# Side-chain preferences at a minibinder interface with RuvC

The starting design was a 90-residue minibinder modelled against bacterial RuvC, the crossover junction endodeoxyribonuclease that resolves Holliday junctions. All structures and outcomes were computed, and none was measured in an assay.

Target sequence: MIIIGIDPGYERCGFAVLEQTGNKTALLTFGTIKTKPKADFLVRQTEIAQDFTALLERYKPQKLAIEDLFFAQNVTTGLKVAQVRGVLTHIAYEAGLEIVEPKPTEVKKFFCGDGHADKKAMQQMAQLTFNLKDSPKIDDAADAIAMAYYGALVRV

Starting binder: GEERRRELLRDYAVPAFRRLERRVKNPRGVSVGRILNEVPDEVAEELLDALLDAASEILGKRLRIFFEGGPDHDAEFSEALYEIYERAAA

A model of the two together, with the target as the first chain:
């Protein structure tokens, strides 16, 4: 079973792809979808949608784990992220993927043992869990790895 | 801008690549994640943007999906990163 994890955003989206085979979970890839700086939101959303579709075609996952919408200090930013999430979940649903939407604290607790784990803790745990040569230096990628790991091991 | 991108490549990417080149079997297979590990946290995002822009110019297409690491990283991007290194080190 192949799982894609997404840390949603409108400037960047973190992604990770895991393969679960029996009791083993292997990290196939991780990285970031990056939109054009200063582009209009609809341009950014379209780019994210196209690039997510390309990832689904390349890896053909059966499951999407995508961070749930949470209350944000900036309402405008939260609304933009909610719209991106809506587009991504729509694409995944039409492609027949199972979708799970864990809260950030649930993922952090599961992955690190601490629901309030910081950036460094998430990066270190990703490196340790998957024996990575390359630490996920960009925050979005580490969070996406944890998201996919949660999706692979919880509710399956 | 262009001047800031040039500074980032010379001040951070080139030294990082030189250190990695001495430690790896295939410098042309070095992922962007390996390079970013060699630089301070506070410049990592800005350097990534600079590398992505420079790689897009070499490849003649704008890269939007970048594979930071893992066993399935993009060989085309790694080749472009090495060429960036060669050009910036000249």
């Amino acid at each position: 079973m192949i799982i894609i994890g997404i840390d949603p955003g409108y400037e960047r989206c973190g992604f990770a792809v895991l393969e679960q085979t029996g009791n083993k979970t292997a990290l196939l890839t991780f990285g970031t979808i990056k939109t054009k700086p200063k582009a209009d939101f609809l341009v950014r959303q379209t780019e994210i949608a196209q690039d997510f579709t390309a990832l689904l075609e390349r890896y053909k996952p059966q499951k999407l784990a995508i961070e749930d919408l949470f209350f944000a200090q900036n309402v405008t930013t939260g609304l933009k992220v909610a719209q991106v999430r809506g587009v991504l979940t729509h694409i995944a649903y039409e492609a027949g993927l199972e979708i799970v939407e864990p809260k950030p604290t649930e993922v952090k607790k599961f992955f690190c043992g601490d629901g309030h784990a910081d950036k460094k803790a998430m990066q270190q745990m990703a490196q340790l869990t998957f024996n990575l040569k390359d630490s996920p230096k960009i925050d979005d990628a580490a969070d996406a790895i944890a998201m996919a790991y949660y999706g692979a091991l919880v509710r399956v | 801008g262009e001047e800031r991108r040039r500074e980032l490549l010379r001040d951070y990417a080139v030294p990082a690549f030189r250190r990695l080149e001495r430690r790896v079997k295939n410098p042309r297979g070095v992922s962007v994640g390996r390079i970013l590990n060699e630089v301070p946290d506070e410049v990592a995002e800005e350097l990534l943007d600079a590398l992505l822009d420079a790689a897009s110019e070499i490849l003649g297409k704008r890269l939007r999906i970048f594979f930071e690491g893992g066993p399935d990283h993009d060989a085309e991007f790694s080749e472009a990163l090495y060429e960036i290194y060669e050009r910036a080190a000249a």

The binder's first strand and its flanking loops, from R64 to D72, paired through backbone hydrogen bonds with the target strand from L28 to K34. Its second and third helices lay against the target loop from D134 to I138, and salt bridges bordered both patches. Each step tested one mutation against the baseline, the best design up to that point.

## The second helix and the target loop

Step 1 was R34->N, in the binder's second helix, where the arginine had rested against target D134. Predicted binding weakened greatly relative to the baseline. The variant could not be placed reliably on the target, and R34 was retained. The shorter, neutral asparagine probably lacked the reach and charge that suit a neighbouring aspartate.

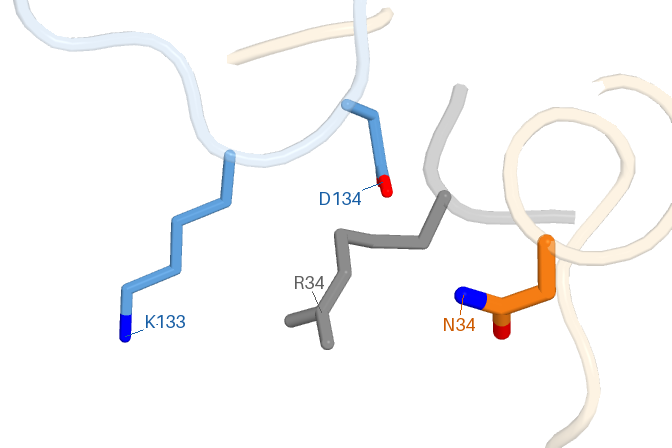
Binder mutation R34->N near target K133 and D134, with the old side chain in gray, the new one in orange and target residues in blue. Throughout, dashed lines are the polar contacts of just the one model drawn; the text goes by what most predictions agree on, which may be fewer bonds.

Step 2, G33->N, changed the adjacent glycine, which had only grazed target D134 and S135. Predicted affinity increased, and the variant became the baseline. N33 lay against target F30 and hydrogen-bonded to the backbone of S135 and K137, suggesting that its amide tied the target's strand and loop together. Elsewhere, binder N37 exchanged packing against S135 for a hydrogen bond, while binder R34 lost its packing on D134 and binder E68 its bond to the K137 backbone.

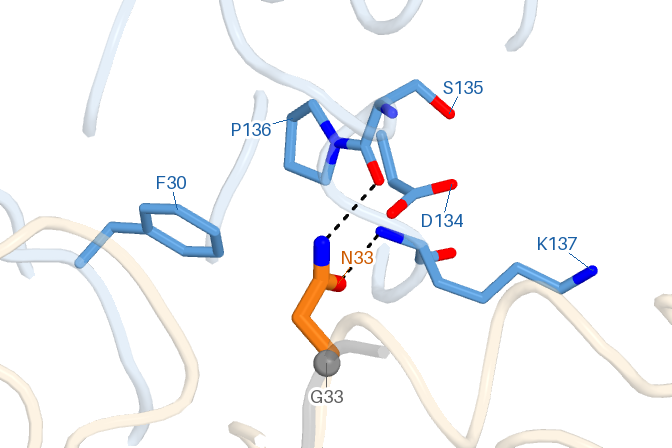
Binder mutation G33->N with target F30 and the loop from D134 to K137.

Step 3 introduced N37->S one turn along the helix. The asparagine had touched target D134 and hydrogen-bonded to both the backbone and side chain of S135. The mutation was predicted to hurt binding severely and was discarded. No dependable pose emerged, but serine may have been too short to reproduce the amide's bonds.

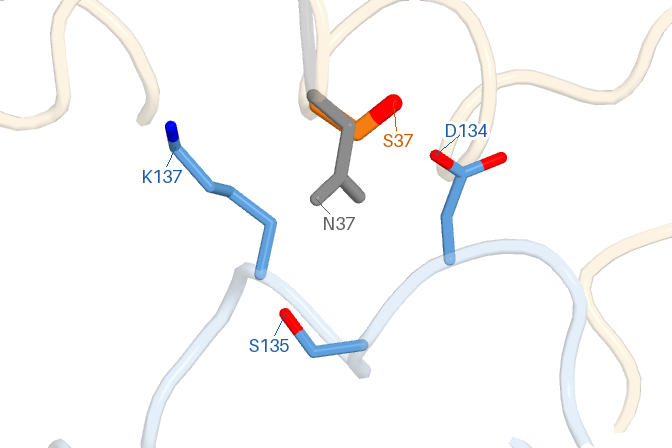
Binder mutation N37->S, overlaid on the earlier pose, with target D134, S135 and K137.

## The surface around target K34

Step 4 made F66->I in the binder strand, where the phenylalanine's only steady contact in the baseline was a backbone hydrogen bond with target T32. Computed binding improved greatly, and the mutation was carried forward. I66 kept that bond and packed against target T32 and K34. Because β-branched residues favor an extended backbone, isoleucine may also have steadied the strand pairing.

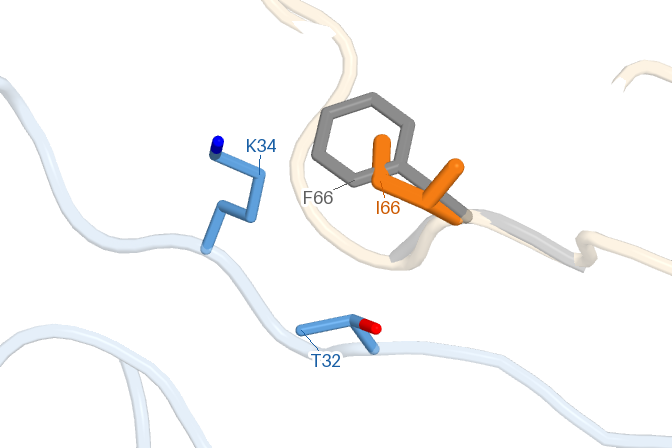
Binder mutation F66->I opposite target T32 and K34.

Step 5, L52->V, shortened a residue in the binder's third helix that had leaned on target K34. Modelled affinity rose, and V52 joined N33 and I66 in the baseline. Valine scarcely reached K34, binder R62 lost a hydrogen bond to the K34 backbone, and binder I66 no longer packed against target T32. These lost contacts did not explain the gain.

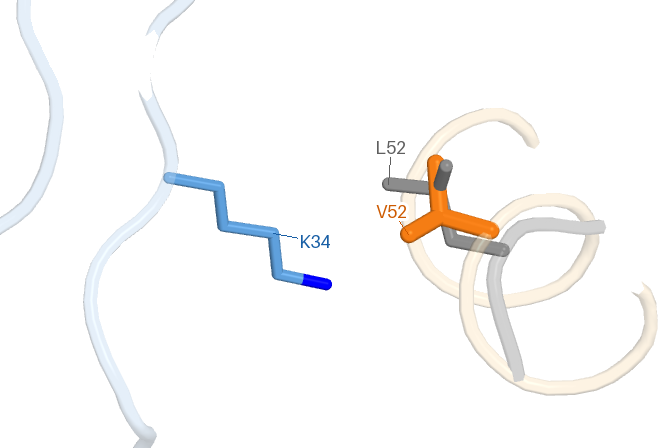
Binder mutation L52->V beside target K34.

## The two ends of the interface

Step 6 placed G70->R in the loop after the binder strand, where glycine had made only glancing contact with target L28, T29 and F30. The mutation hurt predicted binding badly and was not kept. The complex had no well-defined arrangement, leaving the cause uncertain. A long, positively charged side chain may have been hard to accommodate at this end of the paired strands.

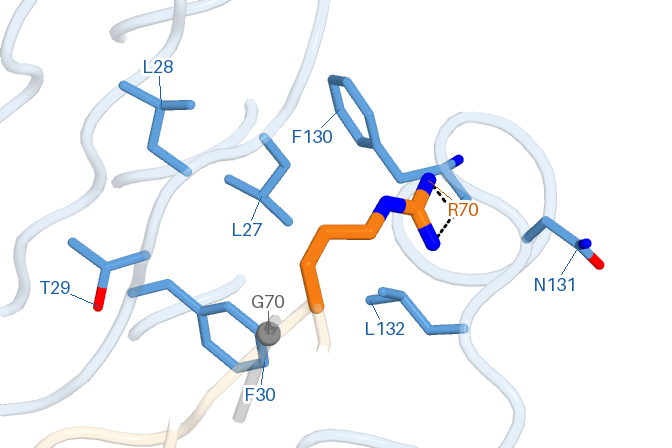
Binder mutation G70->R with target L27 to F30 and F130 to L132.

Step 7 tested L36->F in the second helix. The leucine had nestled against target K137 and I138, and its backbone had hydrogen-bonded to K137. Predicted binding was much weaker than for the baseline, which stayed in place. F36 still touched both residues, but the hydrogen bond disappeared, as did the contact between binder A44 and K137. The larger ring probably disturbed the fit around this lysine.

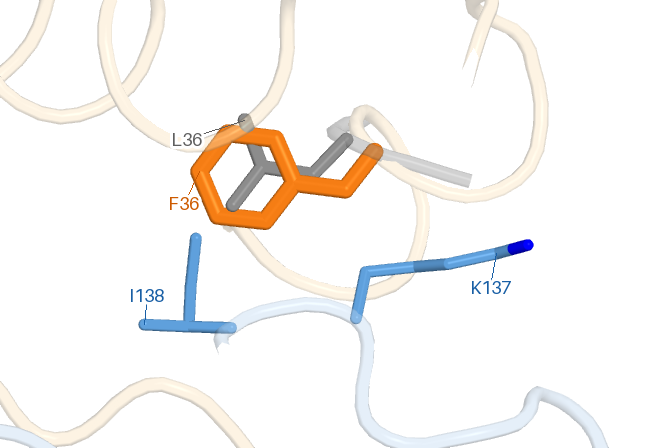
Binder mutation L36->F against target K137 and I138.

Step 8, L36->P, replaced the same leucine, with its packing on target K137 and I138 and its backbone bond. Expected affinity fell sharply, so L36 remained. No trustworthy pose was obtained. Proline lacks a backbone amide hydrogen and may have distorted the helix while also removing leucine's packing. Together, the two substitutions suggested a site sensitive to both side-chain shape and backbone geometry.

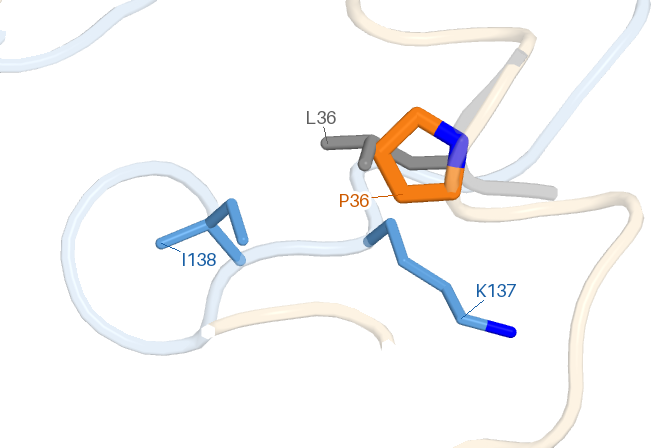
Binder mutation L36->P, overlaid on the earlier pose, with target K137 and I138.

## The binder strand and its flanking loops

Step 9 was I65->V, at a strand position that had packed against target F15, D51 and L55. The mutation neither helped nor hurt predicted binding appreciably, and I65 was kept. Valine touched the same residues, suggesting that either β-branched hydrophobic side chain could cover this patch.

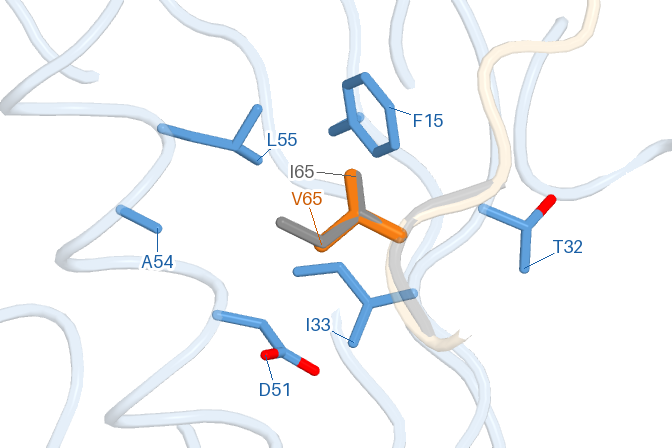
Binder mutation I65->V among target F15, T32, I33, D51, A54 and L55.

Step 10, G70->E, returned to the loop glycine that had brushed target L28, T29 and F30. Computed binding was essentially unchanged, and the baseline kept its glycine. E70 made no persistent target contact. Binder G69 lost its backbone bonds to T29 and F30, and binder P71 its packing on L28, while binder H73 gained contacts with target L28, T29 and R58. These changes may have offset one another. The contrast with arginine implied that the position could accept a side chain, depending on its charge or length.

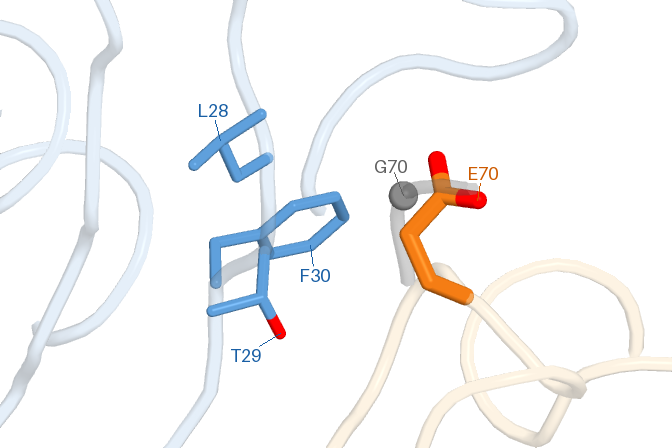
Binder mutation G70->E near target L28, T29 and F30.

Step 11 introduced R64->Y just before the binder strand. The arginine had paired with the backbone of target K34, packed against E47 and D51, hydrogen-bonded to Q50 and the E47 backbone, and formed a salt bridge with D51. The mutation was predicted to hurt binding greatly and was dropped. The variant's placement was uncertain, but a neutral, rigid ring was unlikely to sustain this polar network on an acidic helix face.

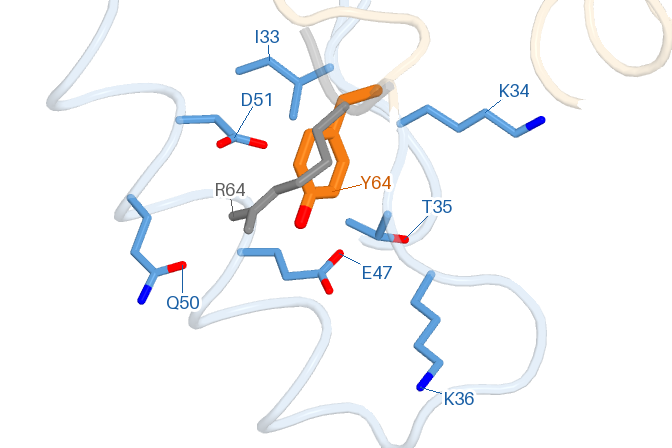
Binder mutation R64->Y, overlaid on the earlier pose, with target I33 to K36, E47, Q50 and D51.

## Target K34 and the neighbouring acidic helix

Step 12 made V52->Y in the third helix, where valine had been at the limit of contact with target K34. Predicted affinity decreased steeply, and V52 stayed. Tyrosine restored packing against K34, while binder E68 lost a hydrogen bond to the backbone of target T32. Both leucine and tyrosine touched K34 more than valine did and fared worse, so the position appeared to favor a small side chain.

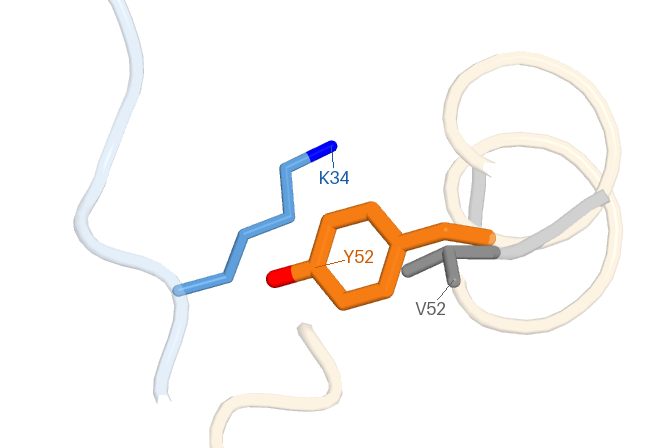
Binder mutation V52->Y beside target K34.

Step 13, I66->V, trimmed a strand residue whose steady contact in this baseline was its backbone bond with target T32. Modelled binding was about the same, and I66 was retained. Valine preserved the bond and packed against target K34. Its similarity to isoleucine fitted the idea that compact size or β-branching mattered more here than any particular side-chain contact.

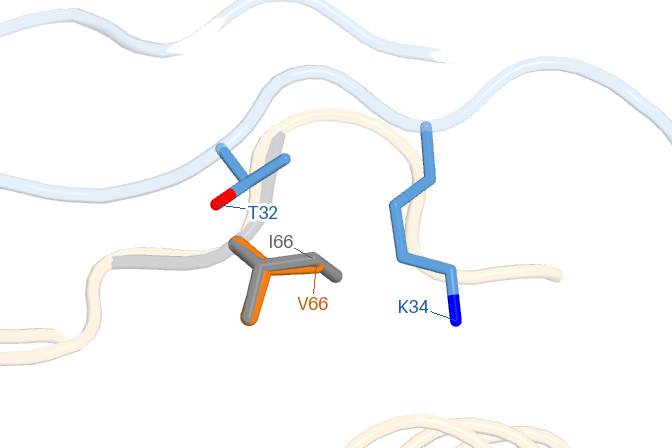
Binder mutation I66->V opposite target T32 and K34.

Step 14 tested R64->W, again replacing the arginine that had engaged target E47, Q50, D51 and the K34 backbone. Predicted affinity dropped far below that of the baseline, which kept R64. The binder shifted, and tryptophan hydrogen-bonded to target D51 and lay against D51, A54 and L55, without the salt bridge or backbone pairing. Binder N33 left target F30 and binder N37 left D134, although N33, D41 and D49 made new contacts with target D134, K137 and K34, respectively. As with tyrosine, an aromatic surface seemed a poor substitute for arginine's charge and hydrogen bonds.

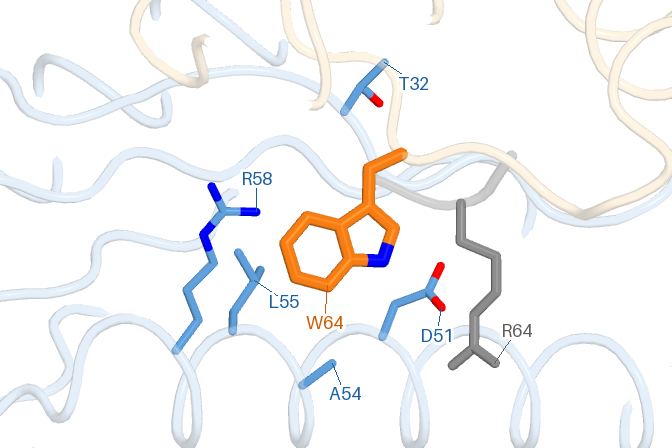
Binder mutation R64->W, with the old binder overlaid on the new pose, near target T32, D51, A54, L55 and R58.

Step 15, D49->E, lengthened a third-helix residue that had formed a salt bridge with target K34. The mutation had little effect on predicted binding and was not adopted. Glutamate made only marginal contact with K34. The lost bridge may have been dispensable because binder D53 also paired with that lysine in the baseline.

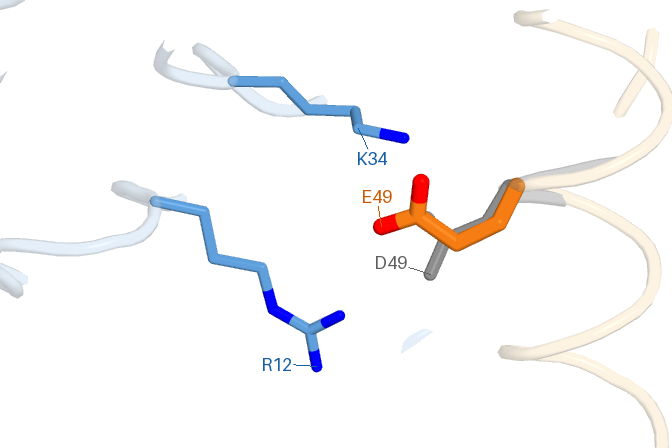
Binder mutation D49->E near target R12 and K34.

## The interface as a whole

The best design was the baseline established in step 5, carrying G33->N, F66->I and L52->V. Its predicted binding was far better than that of the starting design, and its interface was modelled with confidence.

Final binder: GEERRRELLRDYAVPAFRRLERRVKNPRGVSVNRILNEVPDEVAEELLDALVDAASEILGKRLRIIFEGGPDHDAEFSEALYEIYERAAA

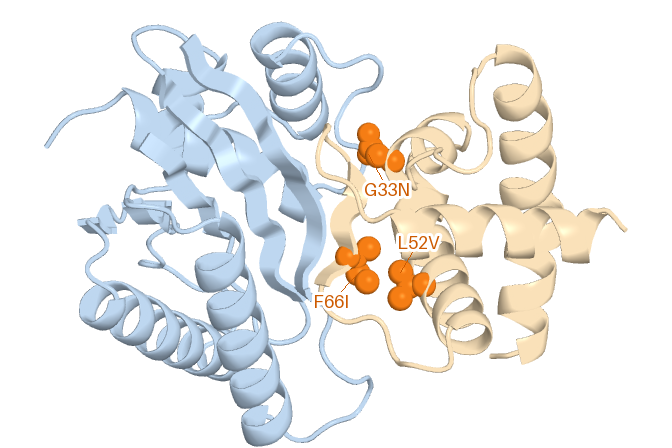
The final complex, with the target in pale blue, the binder in pale orange and side chains that differ from the start as orange spheres.

The predictions favored a binder that paired with the target strand from L28 to K34 while holding the loop from D134 to I138. Along the binder strand, they favored isoleucine or valine at positions 65 and 66, preceded by arginine at 64 to meet target E47, Q50 and D51. Against the loop, they favored asparagines at binder positions 33 and 37 for hydrogen bonding, arginine at 34 near target D134, and leucine at 36 against K137 and I138. Binder position 52 did best with a small valine, whereas 49 accepted either acidic residue and 70 accepted glycine or glutamate.

The predictions disfavored the aromatic residues tried at binder positions 36, 52, 64 and 66, as well as proline at 36, arginine at 70 and shorter polar side chains at 34 and 37. Overall, this surface appeared to reward well-placed polar groups and compact packing over added bulk.